# Substitutions in a nanobody modelled against an arsenate reductase family protein

The target is an arsenate reductase family protein from a Myxococcales bacterium.

Target sequence: MITLYGIPNCGSVKKAKDWLKDKGIDFQEVNWKKRPITRSEMSRFVEVKGLDVILNRRGMTWRKLGLKDQNLSPGELLDQLLEHQGLMKRPVIDKGGALIVGYDADAYEDFF

Starting nanobody, numbered sequentially along the chain: EVQLVESGGGLVQAGGSLRLSCVASGITISTHLMAWYRQPPGNERDWVATIWGGSLYYADSVKGRFTVSRDNAKNTLYLQMNSLEPEDTATYYCWDWLNRIWGQGTLVTVSS

Modelled complex:
Amino acid sequence: MITLYGIPNCGSVKKAKDWLKDKGIDFQEVNWKKRPITRSEMSRFVEVKGLDVILNRRGMTWRKLGLKDQNLSPGELLDQLLEHQGLMKRPVIDKGGALIVGYDADAYEDFF
Amino acid sequence: EVQLVESGGGLVQAGGSLRLSCVASGITISTHLMAWYRQPPGNERDWVATIWGGSLYYADSVKGRFTVSRDNAKNTLYLQMNSLEPEDTATYYCWDWLNRIWGQGTLVTVSS
């Protein structure tokens, strides 16, 4: 089972979906604006890839919330991710428990 | 019933060491984000350390002195506290982020 998490109006998400379709790879899509990433899913993503890989510290949401200056623990950062899922890098693709984050065609060739 | 039970607190001289335990029942914590917090007398609860997957995180005030670890076979979280100072006096709590469960706490008193 392959599941792609993201939002539909993101260039990286579109590229990832197009890559999978071109290779004939079936997948389920989760639009996290319609079905938010659950606490269990978020815990799993960060357990597998680490907080630095999952969290987008370069985006507008990170700066708007002022999170850099708040000295948050890892658990408090996860709470912010759950509340403001725009903080996540996208897409997140789950292939049987293994994860890949973002779009990178060369990395996809090795992963899939 | 899910429970976290801390133990190992007590009175210790400055410069001394203690090892705290947090035994989990009703859940398996091996993959969870688990944390130690402490609440000094008359103050708010402060983050101390987190273990998550293979990663360890520490508050600046305890780096180099405290070590968090986990024994998955015993479903137990540990906090090894070395070079204790009077400022480390607090009730220490373990926390399971995924389930939002606190333990009852164990009191550590560091005398000068």

Every structure and every change in binding described here comes from a model, and none has been tested at the bench.

## CDR2 and its neighbour in CDR1

Step 1 makes Ser55Gly/Tyr57Glu in CDR2 of the starting design, the first baseline. Ser55 has no consistent partner, and Tyr57 rests against the target's Pro74. Computed binding is essentially unchanged, so the baseline stays. Glu57 still reaches Pro74 and Gly55 remains unengaged, which suggests that this pose does not depend on an aromatic ring at 57.

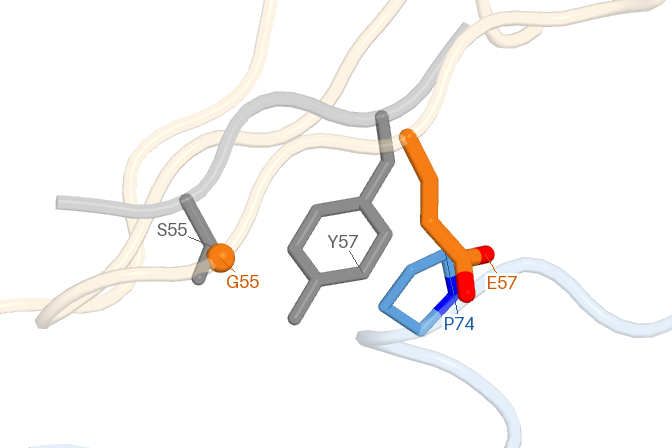
Ser55Gly/Tyr57Glu beside the target's Pro74, with old side chains in gray, new ones in orange and target residues in blue. In every panel, a dashed line is a polar contact in that particular model; some don't hold up in repeat predictions, and the text doesn't count them.

Step 2 tries Trp52Arg/Leu98Asn. Trp52, in CDR2, lies across the target's helical residues Ser43, Val46, Glu47 and Leu78. Leu98, in CDR3, contacts the target's Arg39 and Ser40, and its backbone hydrogen-bonds to Arg39. The variant is predicted to bind far worse, and the model cannot place it reliably. Arginine is probably a poor stand-in for a broad ring over valine and leucine, though Asn98 may contribute.

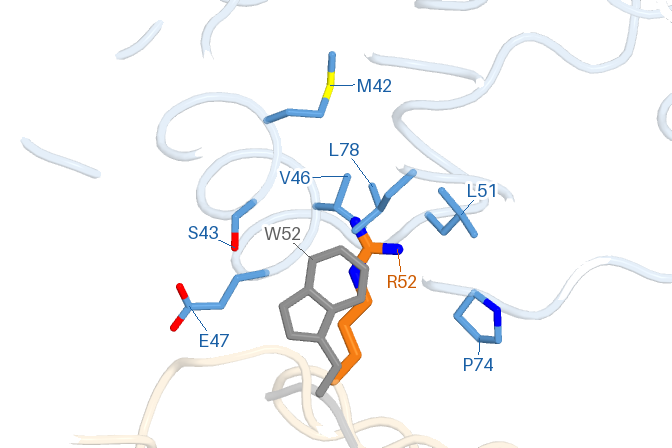
Trp52Arg overlaid on the baseline pose, with target residues including Val46, Glu47 and Leu78.

In step 3, Leu33Ala/Tyr57Gln changes two residues that touch the target's Pro74; Leu33, in CDR1, also meets Gly75. Computed binding goes down sharply, with no dependable arrangement of the complex. Since position 57 has already tolerated glutamate, suspicion falls on alanine, which may be too short to fill leucine's space.

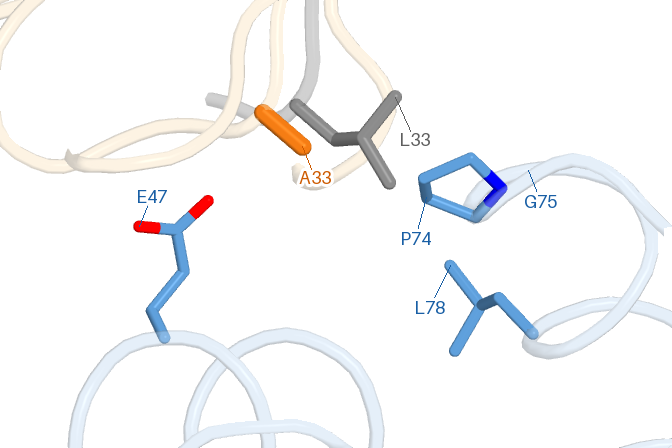
Leu33Ala near the target's Glu47, Pro74, Gly75 and Leu78.

Step 4, Leu33Ser/Trp52Lys, replaces both the leucine over the target's Pro74 and Gly75 and the tryptophan over its Val46 and Leu78. This is a much poorer predicted binder, and its position on the target is uncertain. A small serine and a flexible, charged lysine would plausibly leave that nonpolar surface poorly covered, but their effects cannot be separated.

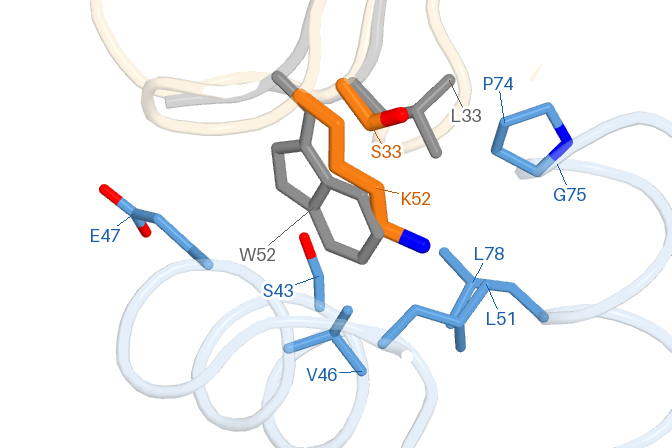
Leu33Ser/Trp52Lys superimposed on the baseline pose, around the target's Val46, Pro74, Gly75 and Leu78.

## CDR3 and the target's Arg39

Step 5 introduces Leu33Asp/Trp97Phe. Leu33 covers the target's Pro74 and Gly75. Trp97, in CDR3, contacts the target's Arg39, Ser43, Gly75, Leu78 and Leu82, hydrogen-bonding to Asp79 and the Gly75 backbone and, through its own backbone, to Arg39. The pair is predicted to bind far more weakly, and no trustworthy pose emerges. Phenylalanine lacks tryptophan's ring NH donor, while aspartate brings a charge that is costly to bury. Either could be responsible.

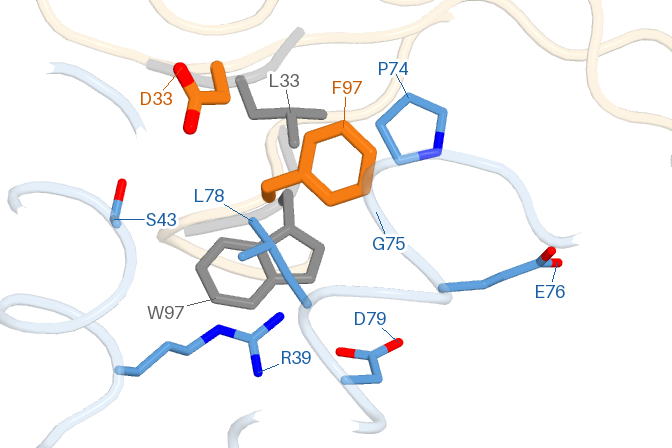
Leu33Asp/Trp97Phe overlaid on the baseline pose, with the target's Arg39, Pro74, Gly75 and Asp79 among the residues drawn.

Step 6 is Leu98Tyr/Arg100Ser. Both original CDR3 residues lean on the target's Arg39, Leu98 also touching Ser40 and Arg100 bringing one positive charge close to another. Computed binding goes down steeply, and the nanobody has no well-defined placement. Any relief from repulsion seems to be outweighed, perhaps because tyrosine fits leucine's place badly or because serine gives up arginine's contact.

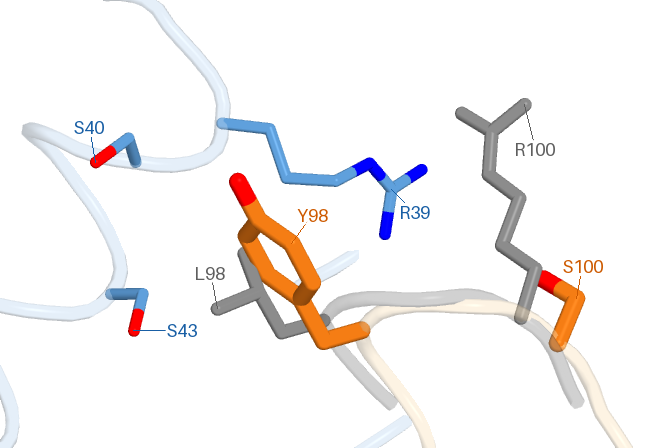
Leu98Tyr/Arg100Ser next to the target's Arg39, Ser40 and Ser43.

## CDR1 and CDR2 along the target's helices

Step 7 makes Leu33Ile/Tyr57Gln, again altering the leucine on the target's Pro74 and Gly75 and the tyrosine on Pro74. The design is predicted to bind more tightly and becomes the baseline. Ile33 now meets the target's Val46 and Leu78, and Gln57 keeps Pro74. The binder's Trp52 trades Glu47 for Leu51, while Trp97 lets go of Gly75. Step 3 differs only in having alanine at 33, so that position explains the gap between the two variants, probably because isoleucine has the bulk to reach the target.

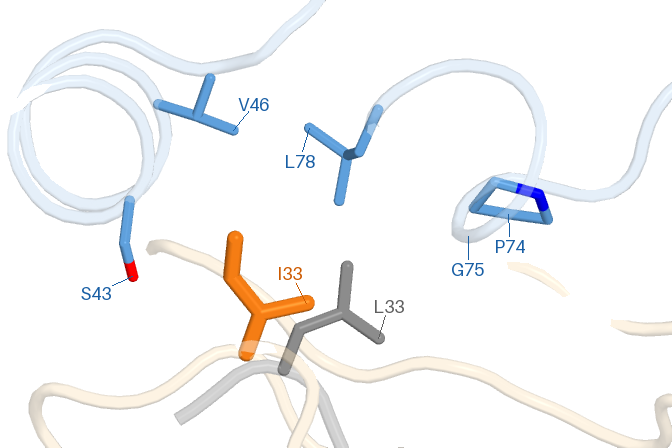
Leu33Ile with the target's Ser43, Val46, Pro74, Gly75 and Leu78.

Step 8 puts Gly53Lys/Ser55Phe into CDR2, where Gly53 only grazes the target's Glu47 and Ser55 has no regular contact. The result is a far poorer predicted binder. Lys53 lies against Glu47, Phe55 finds no lasting partner, and the binder's Leu98 loses the target's Ser43. These contacts hardly explain so large a drop; the loop may need glycine's backbone freedom at 53.

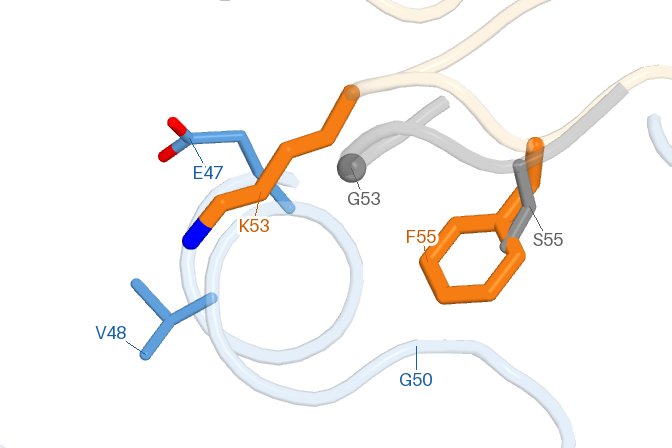
Gly53Lys/Ser55Phe near the target's Glu47, Val48 and Gly50.

In step 9, Thr31Ala/Gly53His replaces two residues that brush the target's Glu47, from CDR1 and CDR2 respectively. Computed binding goes down. Ala31 stays at the fringe, while His53 contacts Glu47 and hydrogen-bonds to it through the binder's backbone. Added contact evidently need not help, and the loss again fits a preference for glycine at 53, without isolating it.

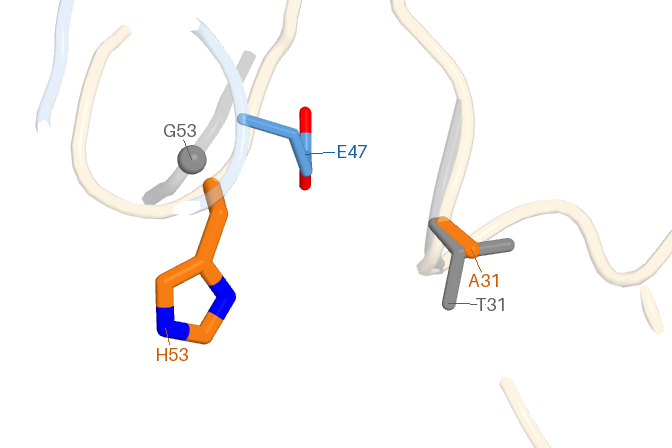
Thr31Ala/Gly53His beside the target's Glu47.

Step 10 tests Ile33Arg/Thr50Ser. Ile33 sits against the target's Val46 and Leu78, and Thr50, in CDR2, against its Pro74. The variant is predicted to bind much worse and cannot be positioned with confidence. A long, charged arginine probably suits this nonpolar spot badly, and serine lacks a methyl group that may help threonine fit the proline.

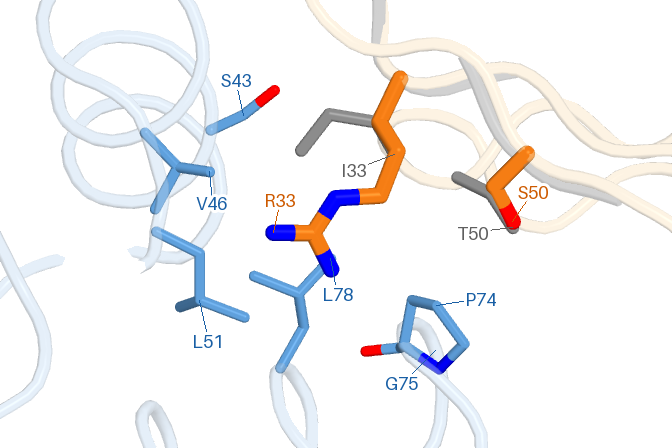
Ile33Arg/Thr50Ser laid over the baseline pose, with target residues including Val46, Pro74 and Leu78.

Step 11, His32Gly/Ser55Phe, changes a CDR1 residue and a CDR2 residue, neither in steady contact with the target. Computed binding goes up, and both substitutions enter the baseline. The Gly32 backbone hydrogen-bonds to the target's Glu47, Phe55 settles against its Lys49 and Gly50, and the binder's Ile33 moves from Val46 to Ser43. Glycine may let CDR1 approach while the ring covers additional surface. Phe55 was also present in step 8, so its value appears to depend on its neighbours.

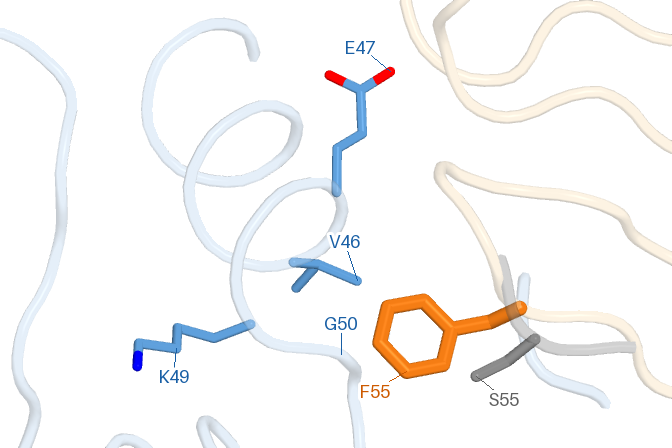
Ser55Phe with the target's Val46, Glu47, Lys49 and Gly50.

## CDR1 and CDR3 around the target's Glu47 and Arg39

Step 12 makes Gly32Leu/Trp97Phe. Gly32 supplies the backbone bond to the target's Glu47. Trp97 contacts the target's Arg39, Ser43, Leu78 and Leu82, with hydrogen bonds to Arg39 and Asp79. This design is predicted to bind far more weakly, with no reliable pose. As in step 5, the missing tryptophan is a likely cause, although leucine could also crowd CDR1.

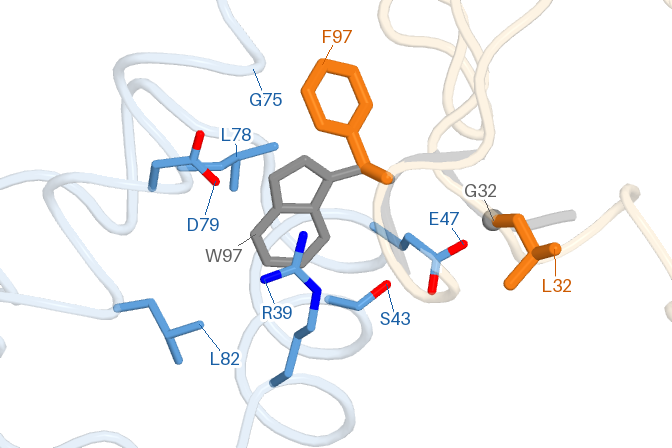
Gly32Leu/Trp97Phe overlaid on the baseline pose, near the target's Arg39, Glu47, Leu78 and Asp79.

Step 13 brings in Thr31Lys/Arg100Tyr. Thr31 skims the target's Glu47, and Arg100 lies against its like-charged Arg39. The variant is a poorer predicted binder. Lys31 remains only marginally in touch with Glu47, Tyr100 scarcely reaches Arg39, and the binder's Trp97 picks up the target's Met42. The charge changes look favourable on paper, but no salt bridge appears, and the contacts leave the decline unexplained.

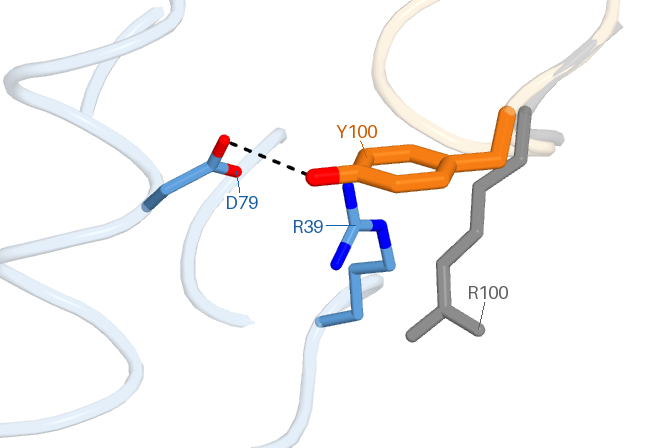
Arg100Tyr with the target's Arg39 and Asp79.

Step 14 is Ile33Leu/Arg100Tyr, with Ile33 starting on the target's Ser43 and Leu78, and Arg100 on its Arg39. Computed binding holds about level, and the baseline is kept. Leu33 covers the target's Pro74, Gly75 and Leu78, and Tyr100 rests on Arg39. The binder's Thr31 gains a hydrogen bond to Glu47 as Gly32 loses its own, and Trp95 reaches Gly75. These exchanges may cancel, and tyrosine at 100 seems tolerable in this setting.

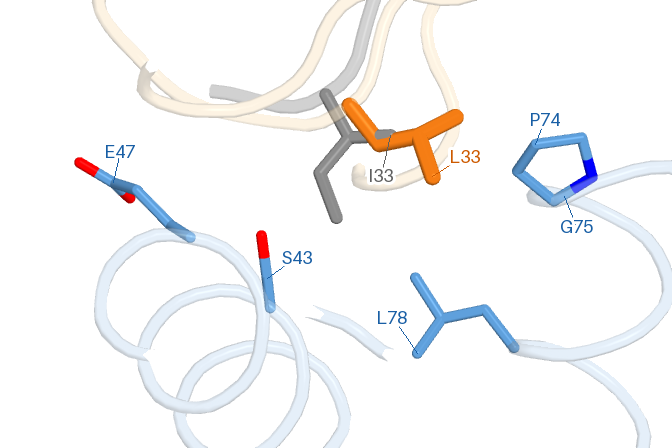
Ile33Leu among the target's Ser43, Glu47, Pro74, Gly75 and Leu78.

In step 15, Thr31Ala/Ile33Leu alters the light contact with the target's Glu47 and the side chain on its Ser43 and Leu78. Predicted binding is much the same, so neither substitution is carried forward. Ala31 touches Glu47 and Leu33 retains Leu78. The binder's Gly32 loses its bond to Glu47, while framework Tyr37 gains one to the target's Ser73. Leucine and isoleucine look roughly interchangeable here, and the tolerance of Ala31 points toward His53 as the problem in step 9.

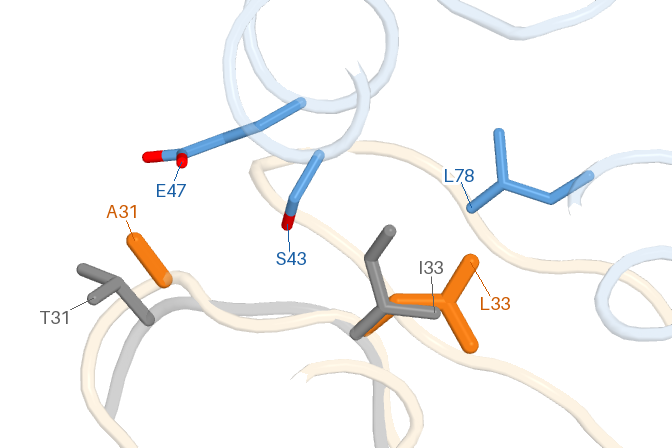
Thr31Ala/Ile33Leu near the target's Ser43, Glu47 and Leu78.

Step 16 tries Gly53Phe/Trp97Met. Gly53 is just within reach of the target's Glu47, while Trp97 spans its Arg39, Ser43, Leu78 and Leu82 and bonds to Asp79. Computed binding goes down a long way, leaving the pose unresolved. Methionine offers neither a flat ring nor an NH donor, and phenylalanine may strain CDR2, so both substitutions are suspect.

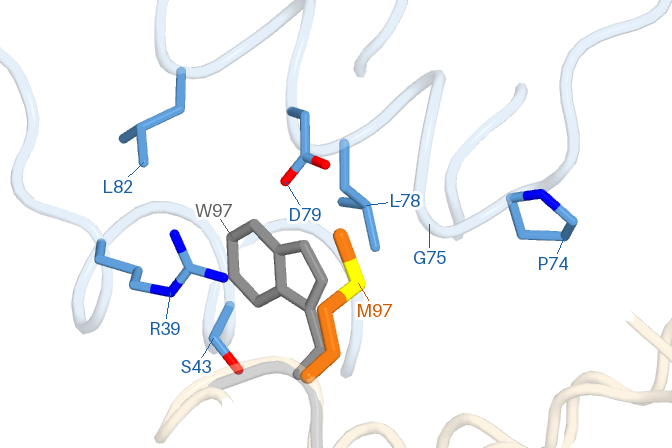
Trp97Met superimposed on the baseline pose, with target residues including Arg39, Leu78, Asp79 and Leu82.

## The surface around the target's Leu51 and Pro74

Step 17 makes Ile33Asn/Gln57Tyr, replacing the isoleucine on the target's Ser43 and Leu78 and the glutamine on its Pro74. The design is predicted to bind better and takes over as the baseline. The pose shifts: Asn33 only brushes the target's Pro74 and Gly75, while Tyr57 lies against Leu51 and Pro74 and hydrogen-bonds to the Leu51 backbone.

The binder's framework now forms hydrogen bonds from Tyr37 to the target's Ser73, and from Asp46 and the Trp47 backbone to its Asn71. Meanwhile Gly32 releases the target's Glu47, and Trp97 leaves Arg39. The gain probably reflects this whole rearrangement, and neither substitution can be credited alone.

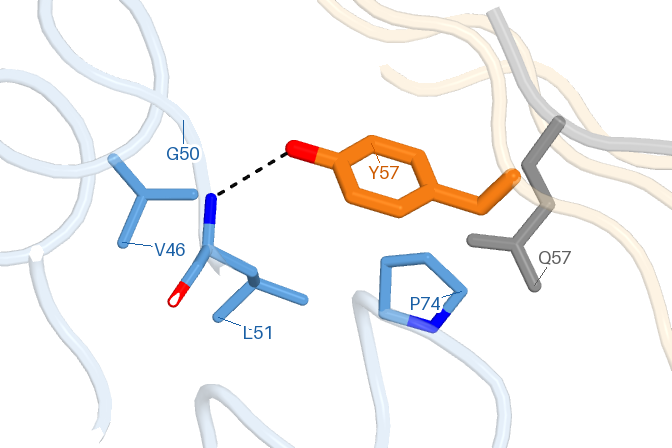
Gln57Tyr with the target's Val46, Gly50, Leu51 and Pro74.

Step 18 tests Thr50Leu/Phe55Arg. Thr50 touches the target's Pro74, and Phe55 now covers its Val48, Lys49 and Gly50. The variant is predicted to bind far worse. Leu50 keeps Pro74, and Arg55 contacts Gly50 and hydrogen-bonds to the target's backbone at Glu47 and Lys49. The binder's Trp97 returns to Arg39 and Ser43, but the framework bonds to Asn71 and Ser73 vanish. A bulkier residue at 50, or the missing ring at 55, may tip the nanobody out of its shifted pose.

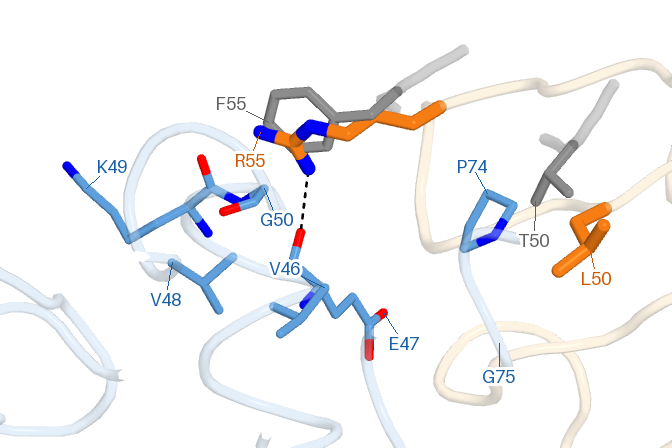
Thr50Leu/Phe55Arg with target residues including Glu47, Lys49, Gly50 and Pro74.

Step 19 is Tyr57Phe/Arg100Lys. Tyr57 contacts the target's Leu51 and Pro74 and bonds to the Leu51 backbone, while Arg100 sits near its Arg39. Computed binding goes down drastically, and the model finds no convincing pose. Both substitutions are conservative, but phenylalanine lacks the hydroxyl for that bond. This may matter in the shifted pose even though the earlier one accepted other residues at 57; a contribution from Lys100 cannot be excluded.

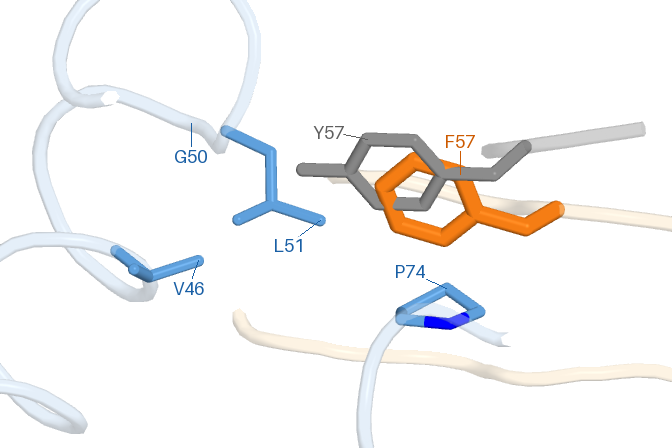
Tyr57Phe beside the target's Val46, Gly50, Leu51 and Pro74.

## The whole interface

The best design is the baseline from step 17, a far better predicted binder than the start, with a confidently modelled interface. Its net substitutions are His32Gly/Leu33Asn/Ser55Phe, since position 57 has returned to tyrosine.

Final nanobody: EVQLVESGGGLVQAGGSLRLSCVASGITISTGNMAWYRQPPGNERDWVATIWGGFLYYADSVKGRFTVSRDNAKNTLYLQMNSLEPEDTATYYCWDWLNRIWGQGTLVTVSS

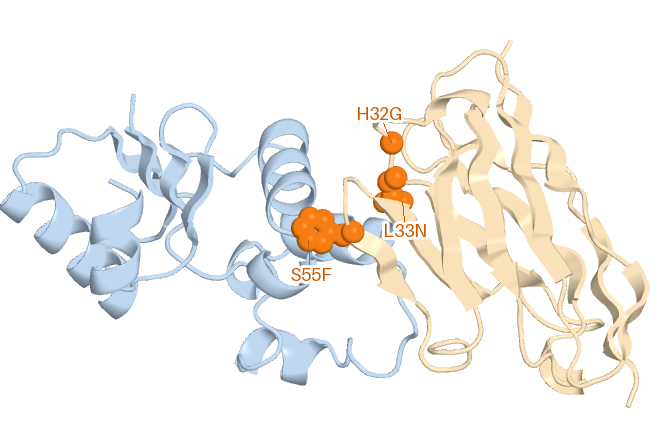
The final complex, with the target in pale blue, the binder in pale orange and side chains that differ from the start as orange spheres.

The predictions favour a binder that surrounds the target's Pro74 and covers the nearby Val46, Leu51 and Leu78. CDR2 does much of this, with a broad Trp52, a compact Thr50, Phe55 over the target's Val48 to Gly50, and Tyr57 offering both a ring and a hydroxyl. Framework residues Tyr37, Asp46 and Trp47 add hydrogen bonds to the target's Asn71 and Ser73. In CDR3, every variant lacking Trp97 fares much worse, although that residue ends up against the target's Gly75 and Glu76, away from its original hydrogen-bond partners.

The favoured design has glycine at binder positions 32 and 53, and a medium-sized, uncharged side chain at 33: leucine or isoleucine in the earlier pose, asparagine in the shifted one. The predictions argue against very small or charged residues at 33, positive charges in place of Trp52, large side chains at 53 and replacement of Leu98. Pursuing the target's Glu47 with lysine, or removing the like charge beside its Arg39, brings no computed gain. Because substitutions always come in pairs, these preferences are inferences, firmest where several steps agree.